# Fitting a minibinder to a GNAT acetyltransferase

An aspartate sat in the middle of the binding site, on a helix with an arginine one turn away and a glycine next door. The target was a GNAT family acetyltransferase from Halalkaliarchaeum, and the binder was a 90-residue miniprotein. All structures and binding outcomes described here came from computation rather than experiment.

Target sequence: MIIRRALPADLLGIVRVFDGAALETDVERLRRRLRDDPPRAFVAAAARTDPSPESSADRVVGALVLSDRPASSPGEVEIEQVAVRRRRRGRGIGRALVEAACSFAIEHAPPGATPVVTARFDRTARPFYEACGFEIVEDPTLESAEGSRGERLRARRRADAG

Starting binder: DEDEDDEDSPLPEEVEKEWDKMTKDFLKKYKKQWKKRSKALSKKERKEFIEHKADDLDDAMDNLSDRGPAKMPKNRRRRLRRRNLRIVKQ

Predicted complex (target, then binder):
């Protein structure tokens, strides 16, 4: 198992991981993001034992995509989506992907900025993000009227805390 | 045969309504995503995606079932699976 920066050849593997997690994926935006320098996405790839050159893509079992929206503050990086194939969960792969995003934030923070990673997610992902050291900073269900089911939580973590 | 009924035991009305909403939303999102994906994926990528869709869909429905008010009834799961696969195998 290797955590590495995503490459354009990983596109289909990433789309499949998100599809299996029932997450929406904009393929056109993802393809452009994979062509960035450096790419703003990471994959967890299972090592191949097949030496065939025609099957060059690693088997993608997890993916994390960073937001392409402008940062709210210097040194801030937002996770747009992260998922691990259902049969590979519980093995620390998702945490390793988050740690890669944290390393990216540290590496790209301007001088004097505190590197921070943020995320927005539905309530079902809360245990995952809290286990990764995120703090909830906005919970619309605590302050909103009854029935606000579509609202997403917001959370943040210092990238250098781990 | 999108409306095929099976002989599962009835669930409370509130539970059935929640499943109706969740599975309708799931199918609607999938149709919308497939329209965008088919345009954005190459011919080779679409073929490979379709070849693995049943397995990936099984995972997605398991995730949906985990979020539901109870376990997803077997007939509902079967119908949802069939409807989603039909969209990509045209």
């Amino acid at each position: 198992m290797i955590i590495r920066r995503a490459l354009p050849a990983d596109l289909l593997g990433i789309v499949r991981v998100f599809d299996g997690a029932a997450l929406e994926t904009d393929v056109e935006r993802l393809r452009r993001r994979l062509r960035d320098d450096p790419p703003r996405a990471f994959v967890a790839a299972a090592a191949r034992t097949d030496p065939s050159p025609e099957s060059s893509a690693d088997r993608v079992v997890g993916a994390l995509v960073l937001s392409d929206r402008p940062a709210s503050s210097p040194g801030e990086v937002e996770i747009e989506q992260v998922a691990v194939r259902r049969r590979r969960r519980g093995r620390g792969i998702g945490r390793a992907l988050v740690e890669a995003a944290c390393s990216f934030a540290i590496e790209h923070a301007p001088p004097g900025a505190t590197p921070v990673v943020t995320a927005r997610f539905d309530r079902t992902a809360r245990p995952f993000y809290e286990a990764c050291g995120f703090e909830i900073v906005e919970d619309p269900t605590l302050e909103s009227a009854e029935g606000s089911r579509g609202e997403r939580l917001r959370a943040r973590r210092r990238a250098d805390a781990g | 045969d999108e409306d095929e009924d099976d002989e599962d035991s009835p669930l409370p009305e509130e539970v059935e309504k929640e499943w109706d909403k969740m599975t309708k939303d799931f199918l609607k999102k999938y149709k919308k995503q497939w329209k965008k994906r088919s345009k954005a994926l190459s011919k080779k990528e679409r073929k490979e995606f379709i070849e693995h869709k049943a397995d990936d869909l099984d995972d997605a429905m398991d995730n949906l079932s985990d979020r539901g008010p109870a376990k997803m009834p077997k007939n509902r799961r079967r119908r949802l699976r069939r409807r989603n696969l039909r969209i990509v195998k045209q």

Binder helix 1 lay against the target's D19, E24 and V27. Helix 2 ran past target L12, R16 and G20 toward R86 and R89. Each variant was compared with its parent, the best design up to that point.

## Around target D19 and G20

Swapping Q33Y in helix 1 and D56K in helix 2 greatly reduced predicted binding. Binder Y33 left target E24 to hydrogen-bond with D19, while K56 gave up the salt bridge to target R16 for a hydrogen bond to the D19 backbone. The binder shifted. Reversing a charge beside an arginine was a plausible cost, though the swaps were not separated.

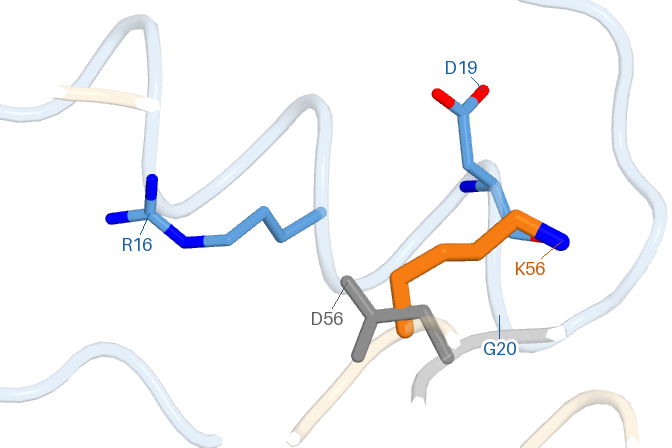
D56K is shown with target R16, D19 and G20, with the old side chain gray, the new one orange and the target blue. Dashes in these pictures mark polar contacts in a single prediction; only those that persist from model to model count as bonds in the text.

The variant with L41V and A60L ranked worse. In the binder's loop, the shorter valine scarcely reached target V27. In helix 2, L60 rested against target G20 and A22 but lacked alanine's backbone hydrogen bond to G20, suggesting that bulk hindered the close approach of the two main chains.

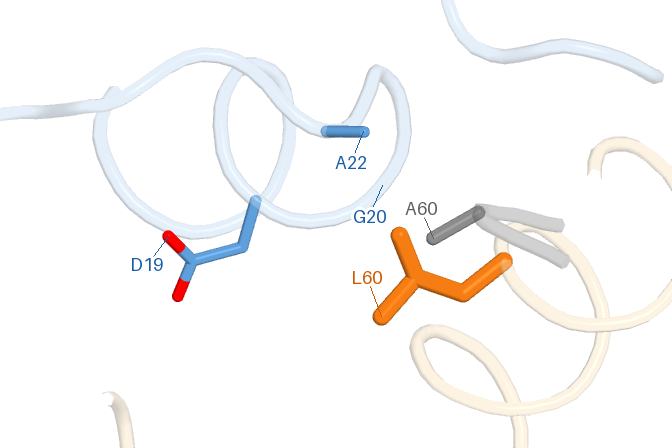
A60L appears beside target D19, G20 and A22.

R37Y with D62P came out far behind in the prediction. Binder R37 had formed a salt bridge with target D19, and D62 had leaned on target R86. The variant could not be placed reliably, so its contacts were unknown. Losing the charge pair or disrupting helix 2 with proline could each have contributed.

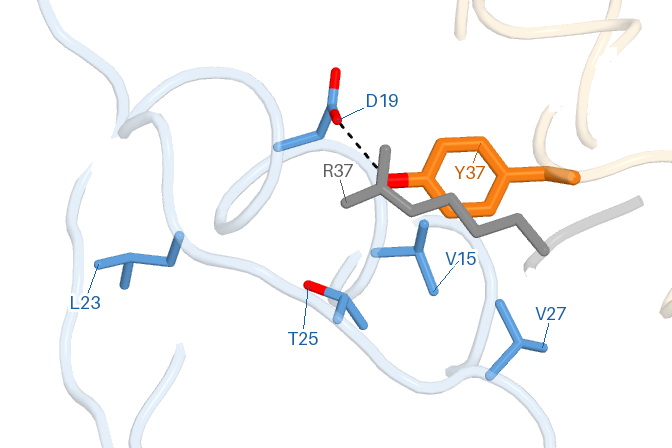
R37Y is drawn with target V15, D19 and V27.

Together, Y30V, S42N and D59W ranked far worse. Binder Y30 had only grazed target D19, loop residue S42 had no lasting partner, and D59 had rested on target G20. Again no dependable arrangement emerged. Tryptophan may have been too large for that close approach, but this remained a guess.

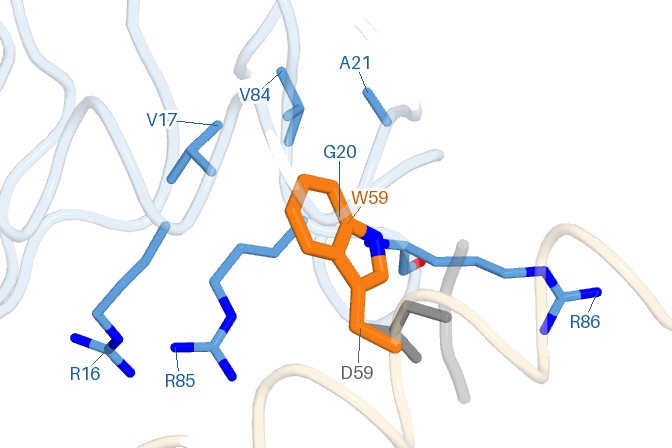
D59W is shown near target R16, G20, R85 and R86.

D56E alone was expected to reduce affinity sharply. The binder's aspartate had lain against target R16 and formed a salt bridge with it, whereas glutamate merely brushed R16, D19 and G20. The charge was identical, so one extra methylene apparently put the carboxylate in an unsuitable place.

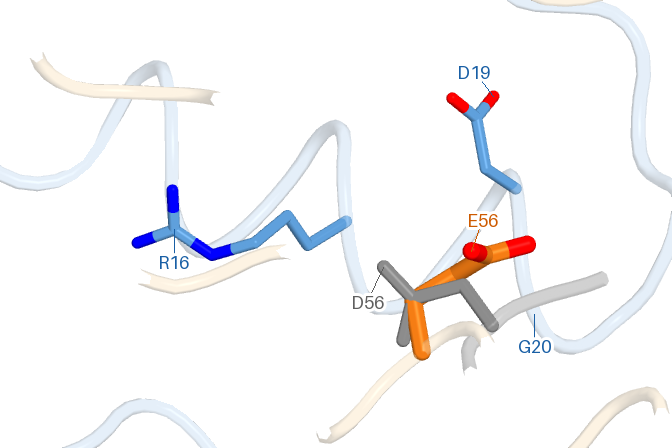
D56E appears with target R16, D19 and G20.

R37K alone improved predicted binding. Lysine kept the salt bridge to target D19 while its packing moved from D19 to V15, and binder D62 gained a salt bridge to target R86. The slimmer side chain may have fitted better between an acid and a hydrophobic neighbour. This variant became the parent.

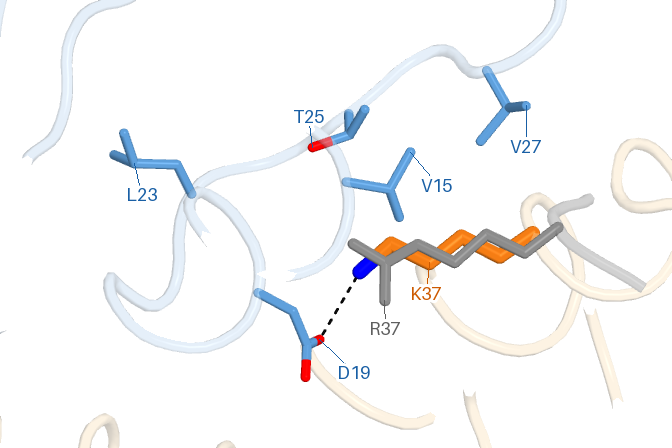
R37K is drawn beside target V15, D19 and V27.

Combining K37F, A40L and K53R left the design far behind in the prediction. Binder F37 spread over target V15, D19, T25 and V27 but could form no salt bridge. L40 kept target V27 and R31 but lost E28. Binder position 53 exchanged its bridge to target D19 for a place near the like-charged R16. The binder shifted, and a new bridge from its K36 to D19 evidently did not compensate.

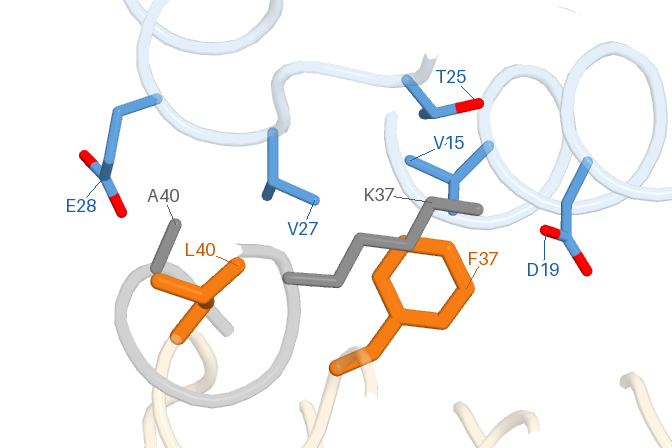
K37F and A40L are shown with target V15, D19, V27 and E28.

Predicted binding also fell steeply with K37T, D56K and A60Q. Binder T37 lost the bridge to target D19, and Q60 lost the hold on target G20. In the shifted complex, binder K56 paired with D19 instead of R16. Supplying D19 with another lysine seemed a poor substitute for the original arrangement.

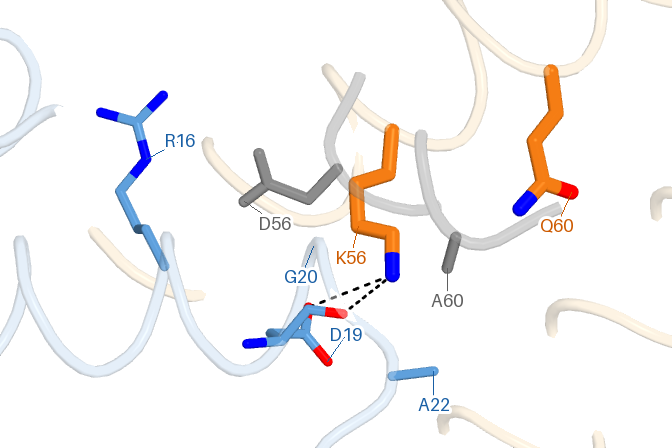
D56K and A60Q appear near target R16, D19, G20 and A22.

## Along target L12, R16 and V27

A40V, H52Y and D62I together ranked far worse. Binder V40 retained alanine's contacts, and Y52 extended from target R16 onto L12 and G13, but I62 gave up the salt bridge to target R86. The binder moved, with Q33, L41 and F49 slipping off target E24, V27 and V15 respectively. These losses probably outweighed the added aromatic contact.

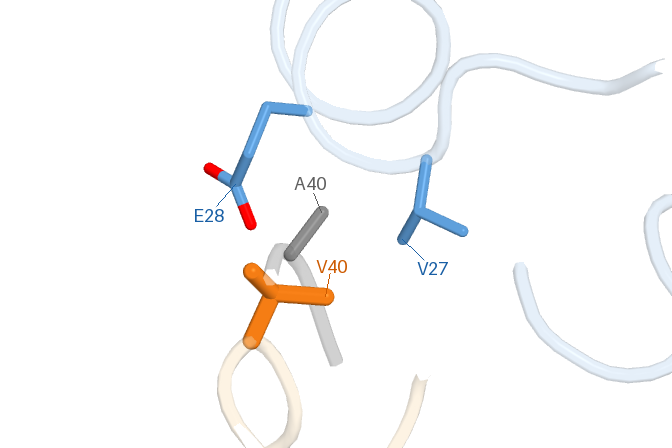
A40V is drawn with target V27 and E28.

F49K with N63Q reduced predicted binding. In helix 2, K49 bridged to target D19 but no longer covered V15, and binder K53 lost its own bridge to D19. Q63 kept a hydrogen bond to target R89 while losing those to G20 and R86. Either the lost hydrophobic cover or the lost hydrogen bonds might have explained the drop.

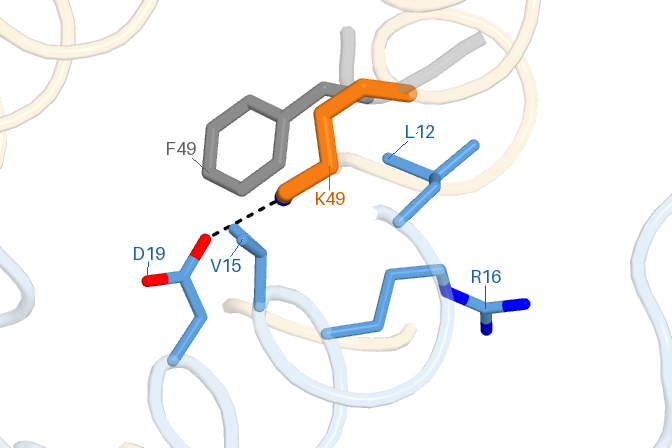
F49K is shown beside target L12, V15, R16 and D19.

E48Y left predicted binding essentially unchanged. The binder's glutamate had touched only target L12, whereas tyrosine also lay against R16 and A57 and hydrogen-bonded to R16 and D58. However, binder L41 left target V27 and F49 left target D19, perhaps cancelling the benefit. The parent stayed as it was.

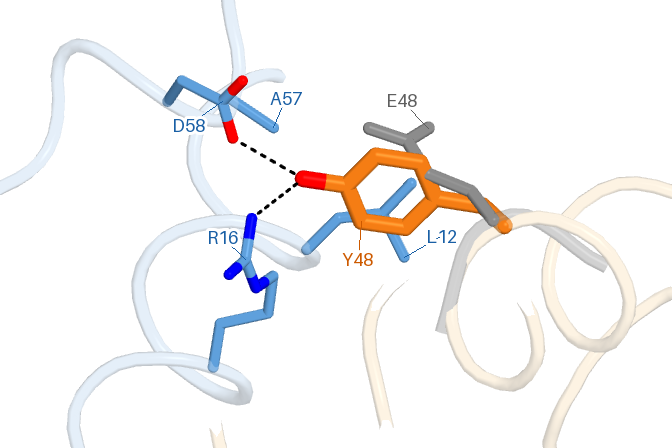
E48Y appears with target L12, R16, A57 and D58.

The pair Y30I and K37R came out well behind in the prediction. Isoleucine could not make the hydrogen bond that binder Y30 formed with the target D19 backbone in this parent. Arginine still bridged to D19, but binder Q33, A40 and L41 lost contact with target E24, E28 and V27 respectively. This agreed with the earlier preference for lysine without isolating it.

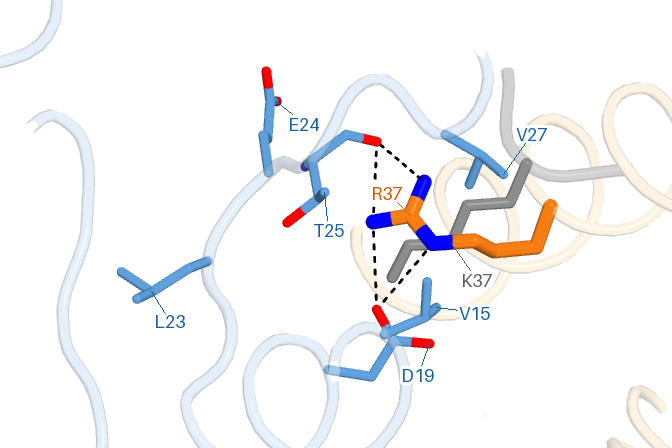
K37R is drawn near target V15, D19, E24 and V27.

H52E with V88L was expected to reduce affinity greatly. Binder E52 stayed against target R16 and added salt bridges to the target's R16 and R48, while position 88, in helix 3, had no steady contact before or after. Binder L41 and F49 lost some packing, but the same losses had been tolerated with E48Y. The contacts did not explain so large a fall.

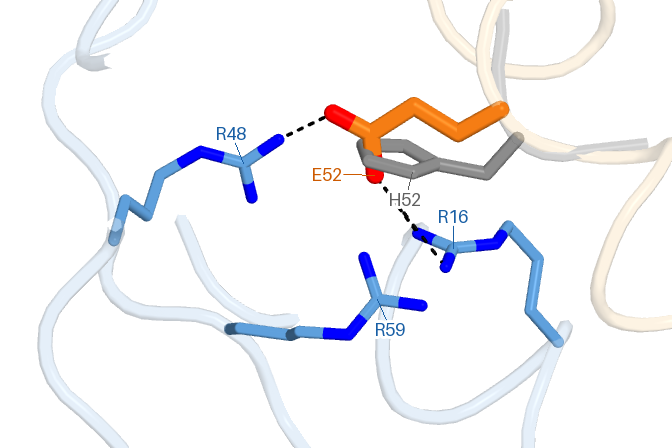
H52E is shown with target R16, R48 and R59, with the old binder laid onto the new pose.

E48Y together with F49L came out ahead in the prediction. Binder Y48 again covered target L12, R16 and A57 and hydrogen-bonded to D58. L49 kept the hydrophobic contacts with target L12 and V15 and dropped phenylalanine's contact with D19. Because E48Y alone had been neutral, leucine appeared to make the difference, either directly or by accommodating its new neighbour. Both swaps joined K37 in the parent.

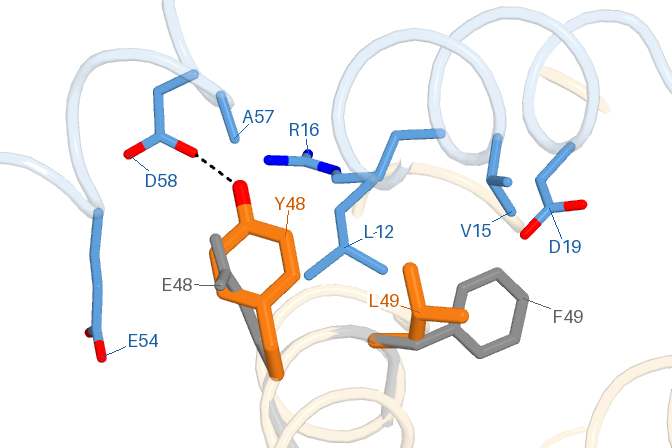
F49L and E48Y appear with target L12, V15, R16, A57 and D58.

## From target R86 back across the site

The variant carrying Y30Q, Q33N and N63E ranked better. Binder position 30 had no steady contact in either design, and N33 kept the packing against target E24. The clearest change was at binder E63, where salt bridges to target R86 and R89 replaced asparagine's hydrogen bonds. An acid plausibly suited these arginines, though its effect was not isolated. All three swaps were carried forward, despite lost bridges from binder K53 to target D19 and binder D62 to target R86.

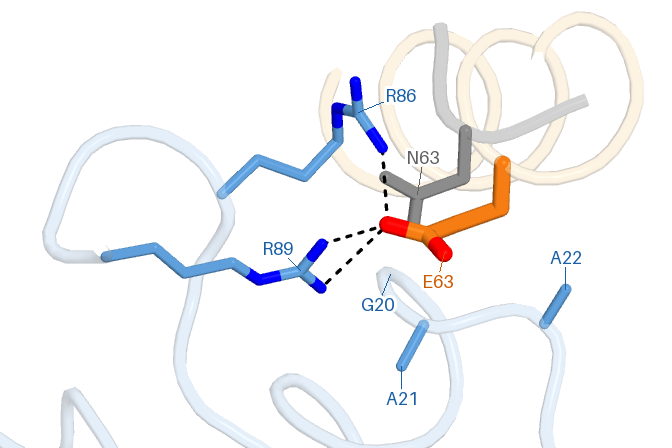
N63E is drawn beside target G20, A21, R86 and R89.

With Y48E, H52E and M61S, predicted binding was reduced. Binder E48 retained only target L12, giving up tyrosine's reach to R16, A57 and D58. E52 gained a salt bridge to target R16, and position 61 remained without a lasting partner. As before, an added bridge from binder position 52 did not bring a better ranking.

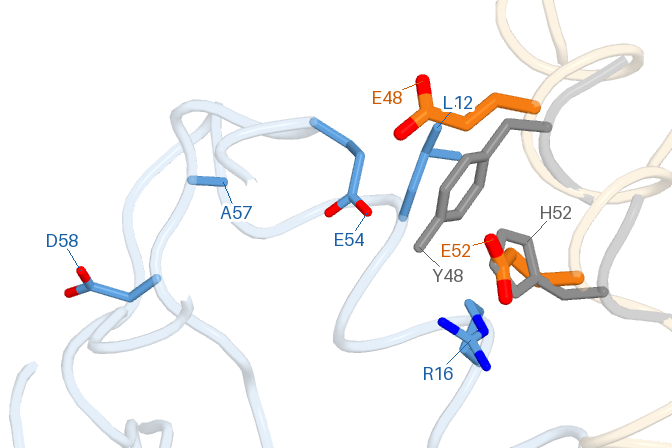
Y48E and H52E are shown with target L12, R16, A57 and D58.

F26Y with L41R ranked far worse. Binder F26 had only skimmed target A22, while L41 had rested on target V27. No trustworthy placement was found for the variant. Putting a charge against valine seemed the likelier problem, although the added hydroxyl in helix 1 could not be excluded.

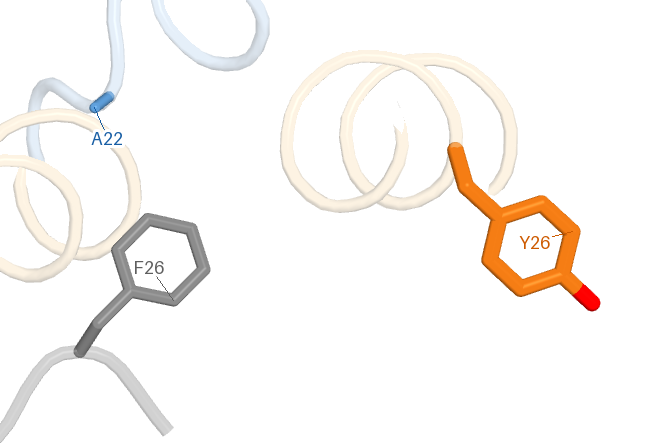
F26Y appears near target A22, with the variant laid onto the parent's pose.

## The whole interface

The best design carried Y30Q, Q33N, R37K, E48Y, F49L and N63E. It ranked far better than the start, and its interface was predicted with confidence.

Final binder: DEDEDDEDSPLPEEVEKEWDKMTKDFLKKQKKNWKKKSKALSKKERKYLIEHKADDLDDAMDELSDRGPAKMPKNRRRRLRRRNLRIVKQ

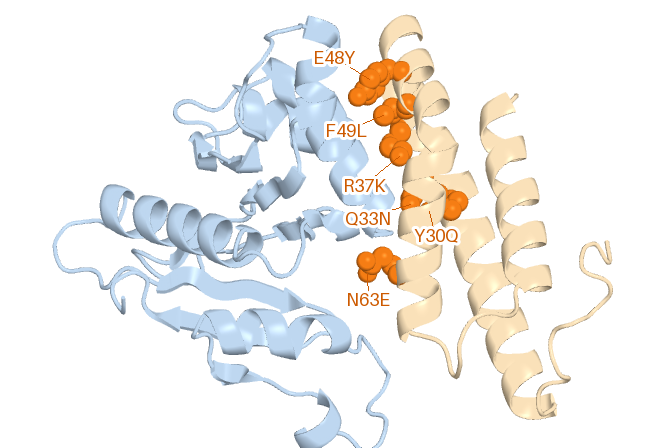
The final complex shows the target in pale blue and the binder in pale orange, with changed side chains as orange spheres.

At the centre of the site, the predictions favored precisely sized charges: lysine at binder position 37 for target D19, and aspartate at 56 for target R16. Even substitutes of the same charge ranked lower. Nearby, they favored tyrosine at binder position 48 together with leucine at 49, covering target L12, V15 and R16, with histidine retained at 52.

The better-ranked designs also kept binder A40 and L41 against target V27, and a small A60 whose backbone could reach target G20. In the best of them, binder D59, D62, E63 and D66 presented an acidic face to target R86, R87 and R89.

Mostly on the evidence of combined swaps, the predictions argued against removing the positive charge at binder position 37, reversing the charge at 56, adding bulk at 40, 59 or 60, replacing the acid at 62, or introducing charge at 41, 49 or 52. An extra salt bridge was not enough by itself to signal better predicted binding.